Q: The target is holo-[acyl-carrier-protein] synthase from Veillonella, with this sequence: MKLGIDIIEIERIQKAIERNNAFIERVYTPTEVSYCKGKGKHQYESFAGLYAAKEAFLKALGTGMRYGSWQEIQIDHDELGAPYITISGVFKNIFEQAGYSDVQVSISHCQNIAMAQVILSK

The starting binder is a nanobody: QLQLVESGGGLVQAGGSMRLSCAASGSISYGWLGWHRQAPGKQRELVAAINSAGTRYDDSVKGRFTISRDNTKNTVYLQMNSLKVEDTAVYYCARDNEDDPLGLYWGQGTQVTVSS

Folding the sequences together gives this model.
């Protein structure tokens, strides 16, 4: 079992998005962009939560961004709105070769901060 | 520190082709790289990007521009075909910043001028 956690200021994410359009293209999948933008005035909380989830996943995996890309770690939501992670590409290979079979994620935010925790289990 | 140096810009007639190069001081075999452009009086915009998930293009350049990389030369390319006057801009190479994931490293830029 491996744990990762990340905390990020929502304002930092908002500024990164507003500063240039490359940040969204670099970090988020089209599915994630549609999800976050669908939140309207709350979109930046959602963008920040998904970013924290991706960072928490990388911390739990122990590789950093070094070998793959942000979009290989997609945060999806079930019918009840609970987040789950879909892994692809390089990070999927690393995940499976390390012997992990399950990934769980929880995302929360307050007024200024988003956080996420990820658990990898065999 | 990562350095990015663009080259290959210049003057070209509309309908022509040009290839831009971006030489990096470090490995480009992973991570995100992108070409941006800034026309006079406009904001800098992303035109093409490449990472482990593939390549992506702005709608205004799809079918005309191709981004590629040569990992052995640590160089990213932008092949620009069917150039239009509106493609006139300074073109910048950019890369994700491992020390600040919210930021980018930028090159100095290379001028592309498309004449009618």
């Amino acid at each position: 079992m491996k744990l990762g956690i990340d905390i990020i200021e929502i304002e930092r994410i908002q500024k990164a998005i507003e500063r240039n359009n490359a940040f969204i293209e670099r970090v988020y999948t089209p599915t994630e962009v549609s999800y976050c933008k669908g939140k309207g005035k709350h979109q930046y909380e959602s963008f920040a939560g998904l970013y924290a989830a991706k960072e928490a996943f990388l911390k739990a995996l122990g590789t950093g961004m070094r070998y793959g890309s942000w979009q290989e770690i997609q945060i999806d939501h079930d019918e009840l709105g609970a987040p789950y992670i879909t892994i692809s590409g390089v990070f999927k290979n690393i995940f499976e070769q390390a012997g992990y079979s399950d990934v769980q994620v929880s995302i929360s935010h307050c007024q200024n901060i988003a956080m996420a925790q990820v658990i990898l289990s065999k | 520190q990562l350095q990015l140096v663009e080259s290959g810009g210049g003057l070209v007639q509309a309908g022509g082709s040009m290839r831009l190069s971006c030489a990096a001081s470090g490995s480009i075999s992973y991570g995100w790289l992108g070409w941006h452009r800034q026309a006079p009086g406009k904001q800098r915009e992303l035109v093409a990007a490449i990472n482990s998930a593939g390549t992506r293009y702005d709608d205004s350049v799809k079918g005309r521009f191709t981004i590629s990389r040569d990992n052995t030369k640590n160089t990213v390319y932008l092949q620009m075909n069917s150039l239009k006057v509106e493609d006139t801009a300074v073109y910048y190479c950019a890369r994700d910043n491992e020390d600040d994931p919210l930021g980018l490293y930028w090159g100095q830029g290379t001028q592309v001028t498309v004449s009618s």

Where does it sit?

A: On a mostly helical surface with adjoining loops, including target R12, A22, E25, R26 and the stretch from R66 to E72. Numbering is sequential along each chain, not by an antibody scheme. Every structure and outcome here is a computed prediction, and none is a laboratory measurement.

Q: What does N51H do in the binder's CDR2?

A: N51 rests against target S69 and hydrogen-bonds to Q71. The substitution is predicted to destabilize the complex. Histidine bonds to S69 instead, and binder R56 stops packing against target E25, so the ring may fit awkwardly here.

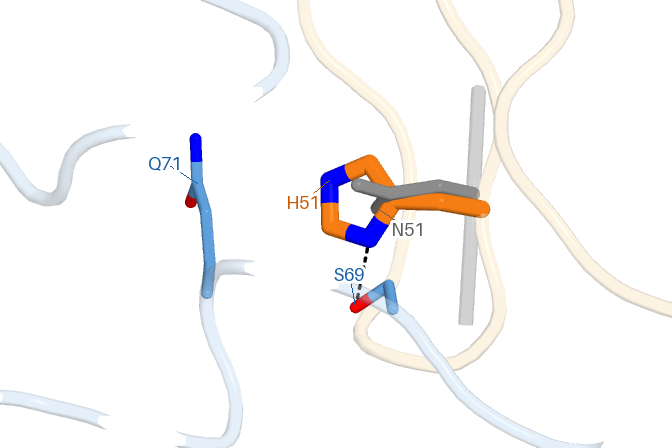
N51H beside target S69 and Q71, with the old side chain gray, the new one orange and target residues blue. These views use one predicted model apiece and draw its polar contacts as dashes; the discussion ignores those that don't recur across predictions.

Q: And Y30R, in CDR1?

A: Y30 lies against target loop residues R66 and Y67. Arginine is predicted to destabilize the complex. It keeps Y67 and reaches V90 but leaves R66, perhaps because the two positive charges repel.

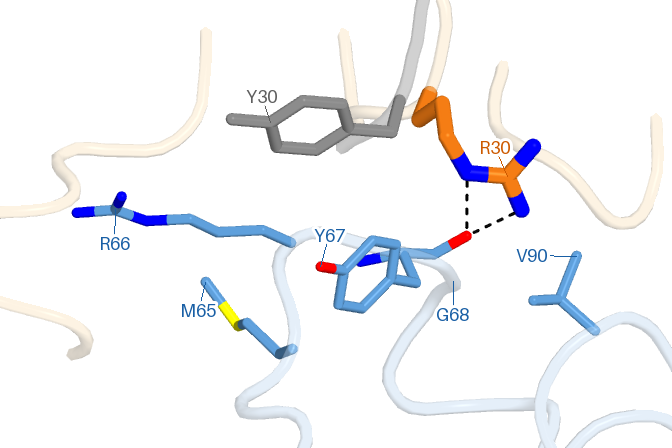
Y30R with target R66, Y67 and V90.

Q: What about W32R, in the same loop?

A: W32 covers target A22 and R26 and hydrogen-bonds to E25. This substitution is predicted to destabilize the complex severely. No reliable pose emerges, so the new contacts are unknown, though a positive charge plausibly suits R26 less than a broad ring does.

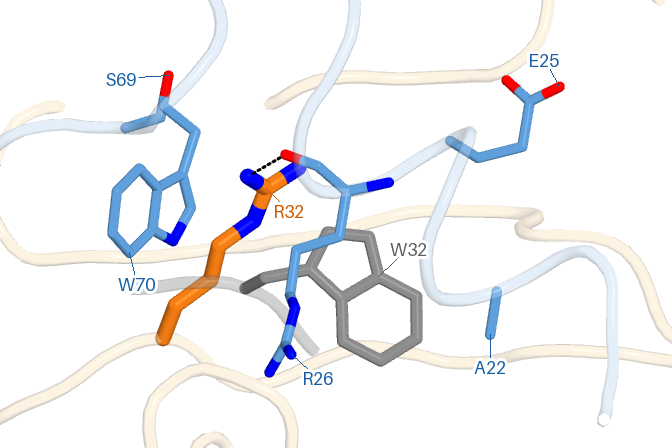
W32R with target A22, E25 and R26.

Q: How does L102F fare in CDR3?

A: L102 sits against target R12, F23 and Y51. Phenylalanine is predicted to stabilize the complex, making this the best design so far. It keeps those contacts, adds I13 and A16, and forms a backbone hydrogen bond with N21. The larger ring probably fills this mostly hydrophobic pocket more completely.

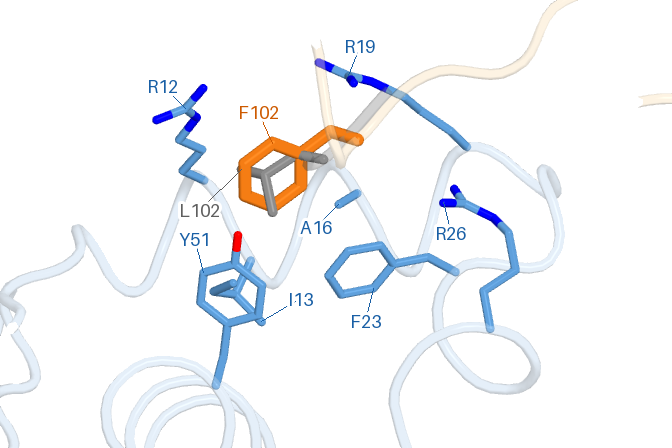
L102F among target R12, I13, A16, F23 and Y51.

Q: With F102 in place, what does G103E do?

A: G103 only grazes target N21 and R26. The substitution is predicted to stabilize the complex and is carried forward. Glutamate forms a salt bridge with target R19, and this charge pair, impossible for glycine, likely explains the gain.

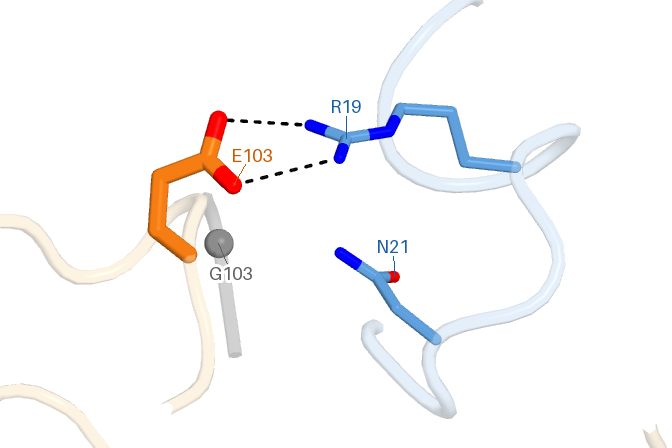
G103E with target R19 and N21.

Q: And L104H, next door?

A: L104 now leans on target N21 and R26. Histidine is predicted to destabilize the complex greatly. It still contacts R26, even hydrogen-bonding to it, but leaves N21, while binder W32 and F102 lose their bonds to target E25 and N21. The polar ring may unsettle neighbors that leucine supports.

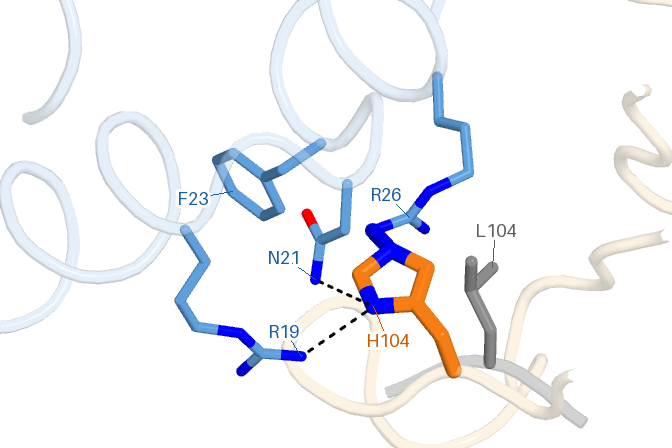
L104H with target N21 and R26.

Q: What happens with W32Y?

A: Tryptophan has its packing against target A22 and R26 and its bond to E25. Tyrosine is predicted to destabilize the complex. The packing survives but the bond does not, suggesting that an aromatic ring does part of the job and the indole NH adds to it.

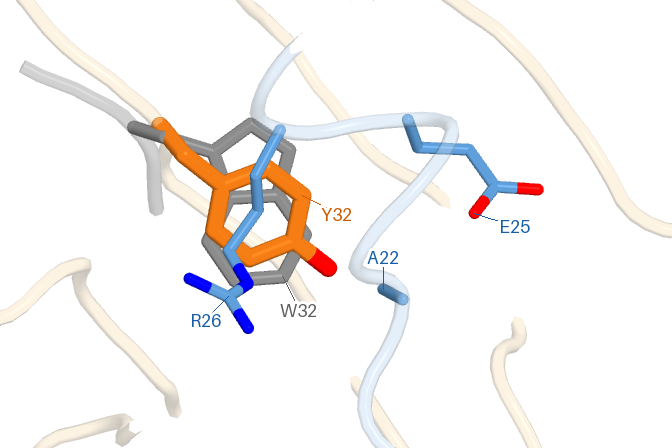
W32Y with target A22, E25 and R26.

Q: How about F102V?

A: F102 touches target R12, I13, A16, F23 and Y51, with backbone hydrogen bonds to R19 and N21. Valine is predicted to destabilize the complex sharply. It loses I13, A16 and both bonds. Like leucine, it seems too small to fill the pocket.

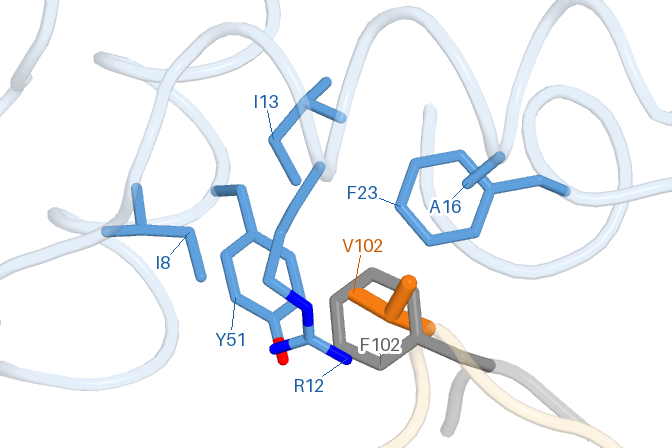
F102V among target R12, I13, A16, F23 and Y51.

Q: What does D96T do, earlier in CDR3?

A: D96 makes only glancing contact with target R26. Threonine is predicted to destabilize the complex. It packs against R26, but target E25 loses its hydrogen bond with binder W32 and its salt bridge with binder R56. Those losses may outweigh the added contacts.

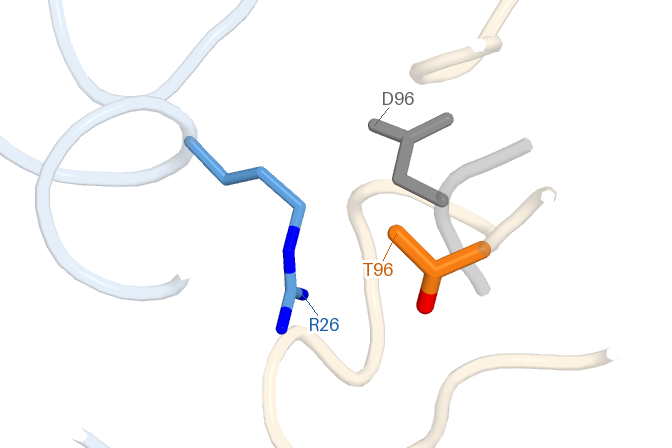
D96T beside target R26.

Q: And L104R?

A: The leucine lies against target N21 and R26. Arginine is predicted to destabilize the complex heavily. The binder cannot be placed with confidence, so repulsion from R26 is only a guess. Together with histidine, this suggests a preference for a nonpolar side chain.

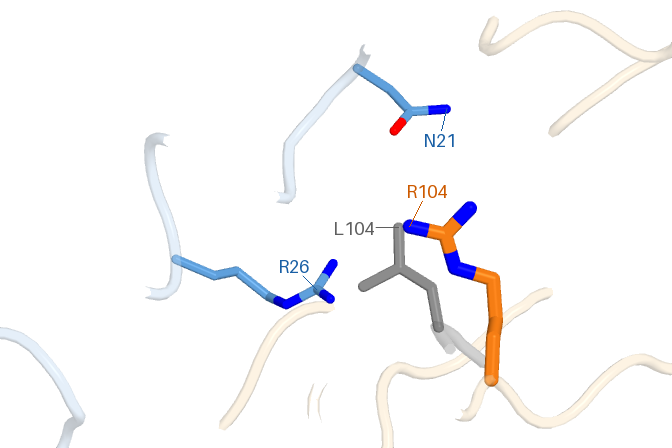
L104R with target N21 and R26.

Q: Back in CDR2, what about N51D?

A: In the best design so far, N51 hydrogen-bonds to target Q71. Aspartate is predicted to stabilize the complex and is kept. It bonds to target S69, while binder S52 gives up one bond to S69 and settles against G68. Binder R56 gains contact with target Q71, and binder E98 forms a salt bridge with target R66. The benefit may come from this wider adjustment, since histidine also bonds to S69 without helping.

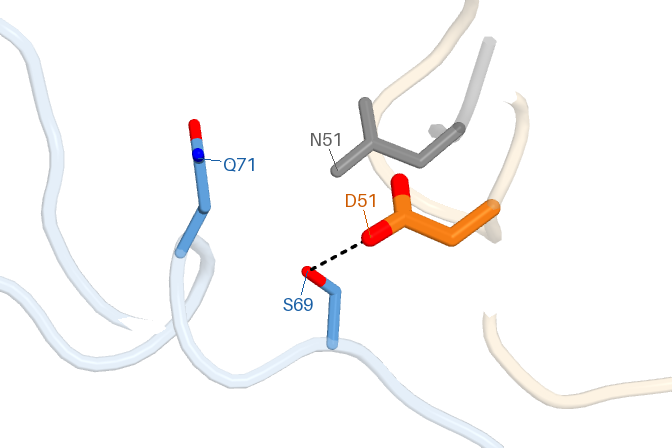
N51D with target S69 and Q71.

Q: What follows from D51K?

A: D51 holds that hydrogen bond to target S69. Lysine is predicted to destabilize the complex markedly. It bonds to the backbone of target E25 instead, and binder Y30, L46 and S52 lose contact with target R66, E25 and G68, respectively. The long, positive side chain probably shifts the binder.

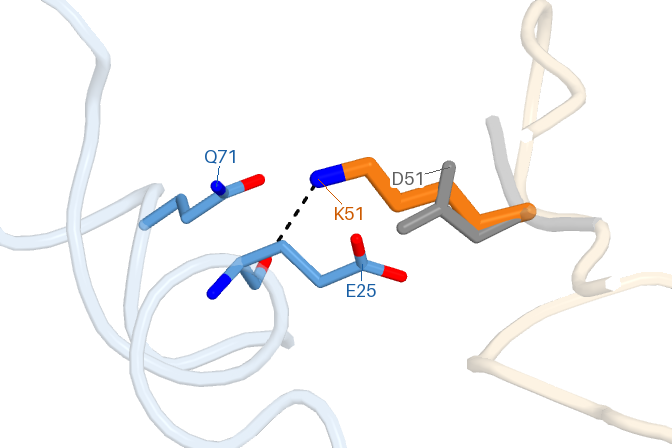
D51K with target E25 and Q71, the old binder overlaid on the new pose.

Q: And D51S?

A: This also replaces the aspartate bonded to target S69. Serine is predicted to destabilize the complex strongly. It hardly reaches S69, and binder R56 stops packing against target E25 and Q71. Small and polar is apparently not enough; aspartate's reach and charge may both matter.

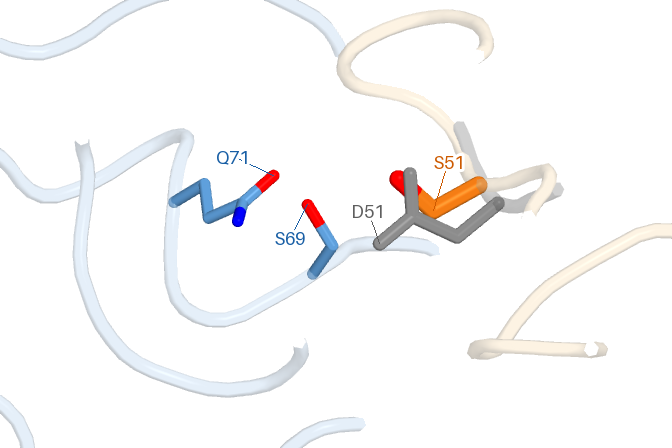
D51S with target S69 and Q71.

Q: How does the S52R variant do?

A: S52 touches target G68 and hydrogen-bonds to E72 and the S69 backbone. Arginine is predicted to destabilize the complex. It lies against G68 and V90 but makes neither bond, so a short hydroxyl seems better placed for these partners.

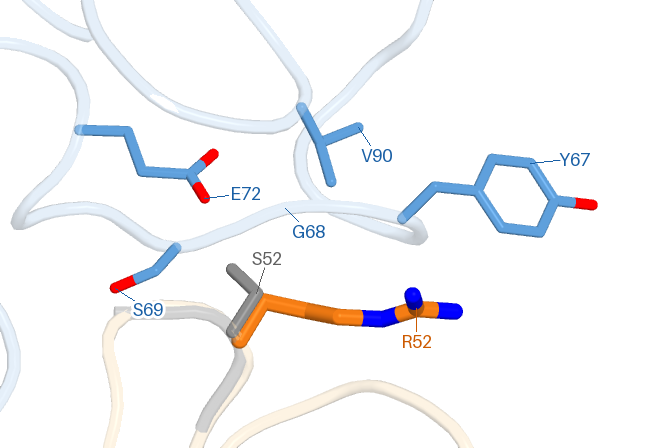
S52R with target G68, S69, E72 and V90.

Q: What about R56K, also in CDR2?

A: R56 packs against target E25 and Q71 and forms a salt bridge with E25. Lysine is predicted to leave stability about the same, so arginine stays. Lysine hydrogen-bonds to Q71 and the E25 backbone, which may offset losing both the salt bridge and binder W32's bond to E25.

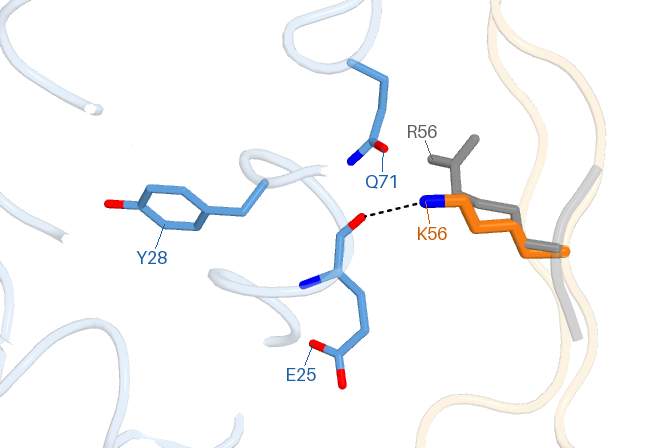
R56K with target E25, Y28 and Q71.

Q: And A53H, in that same loop?

A: A53 just brushes target S69, Q71 and E72. Histidine is predicted to destabilize the complex. It packs against Q71, but binder R44, D51 and F102 lose hydrogen bonds to target N20, S69 and N21, respectively. The added bulk may nudge the binder out of position.

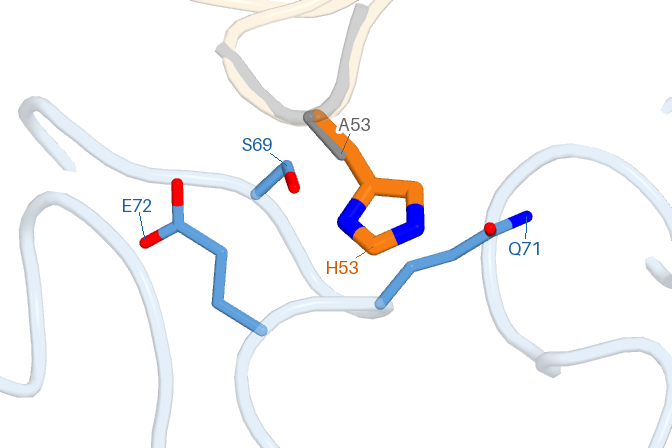
A53H with target S69, Q71 and E72.

Q: Which design ranks highest overall?

A: The variant with N51D+L102F+G103E. Together these substitutions are predicted to stabilize the complex greatly relative to the start, and the interface is modelled with confidence. Its sequence is: QLQLVESGGGLVQAGGSMRLSCAASGSISYGWLGWHRQAPGKQRELVAAIDSAGTRYDDSVKGRFTISRDNTKNTVYLQMNSLKVEDTAVYYCARDNEDDPFELYWGQGTQVTVSS

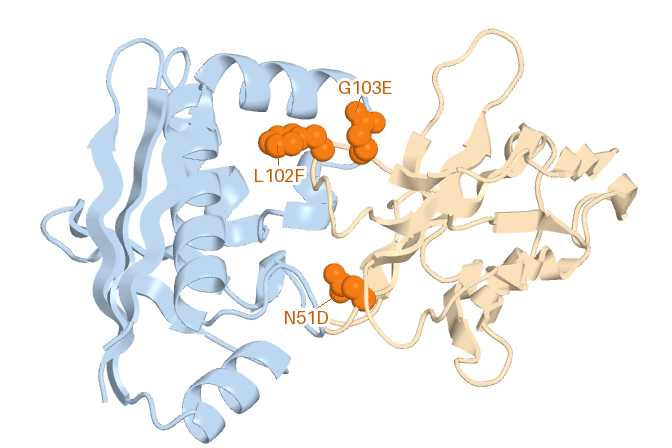
The whole final complex, with the target pale blue, the binder pale orange and the side chains of N51D+L102F+G103E as orange spheres.

Q: So what does this target want from a binder?

A: In CDR3, the predictions favor a large aromatic at 102 for the pocket around target F23 and Y51, an acid at 103 facing target R19, and leucine at 104 against target N21 and R26. In CDR1, they favor tyrosine at 30 against target R66 and Y67, and tryptophan at 32, which both packs and donates a hydrogen bond to target E25.

In CDR2, they favor short hydrogen-bonding side chains near target S69, specifically aspartate at 51 and serine at 52, with a small residue at 53. Either arginine or lysine serves at 56.

They disfavor arginine at binder positions 30, 32, 52 and 104, histidine at 51, 53 and 104, lysine or serine at 51, threonine at 96, and a smaller side chain at 102. A new local contact often fails to improve predicted stability when hydrogen bonds elsewhere are lost with it.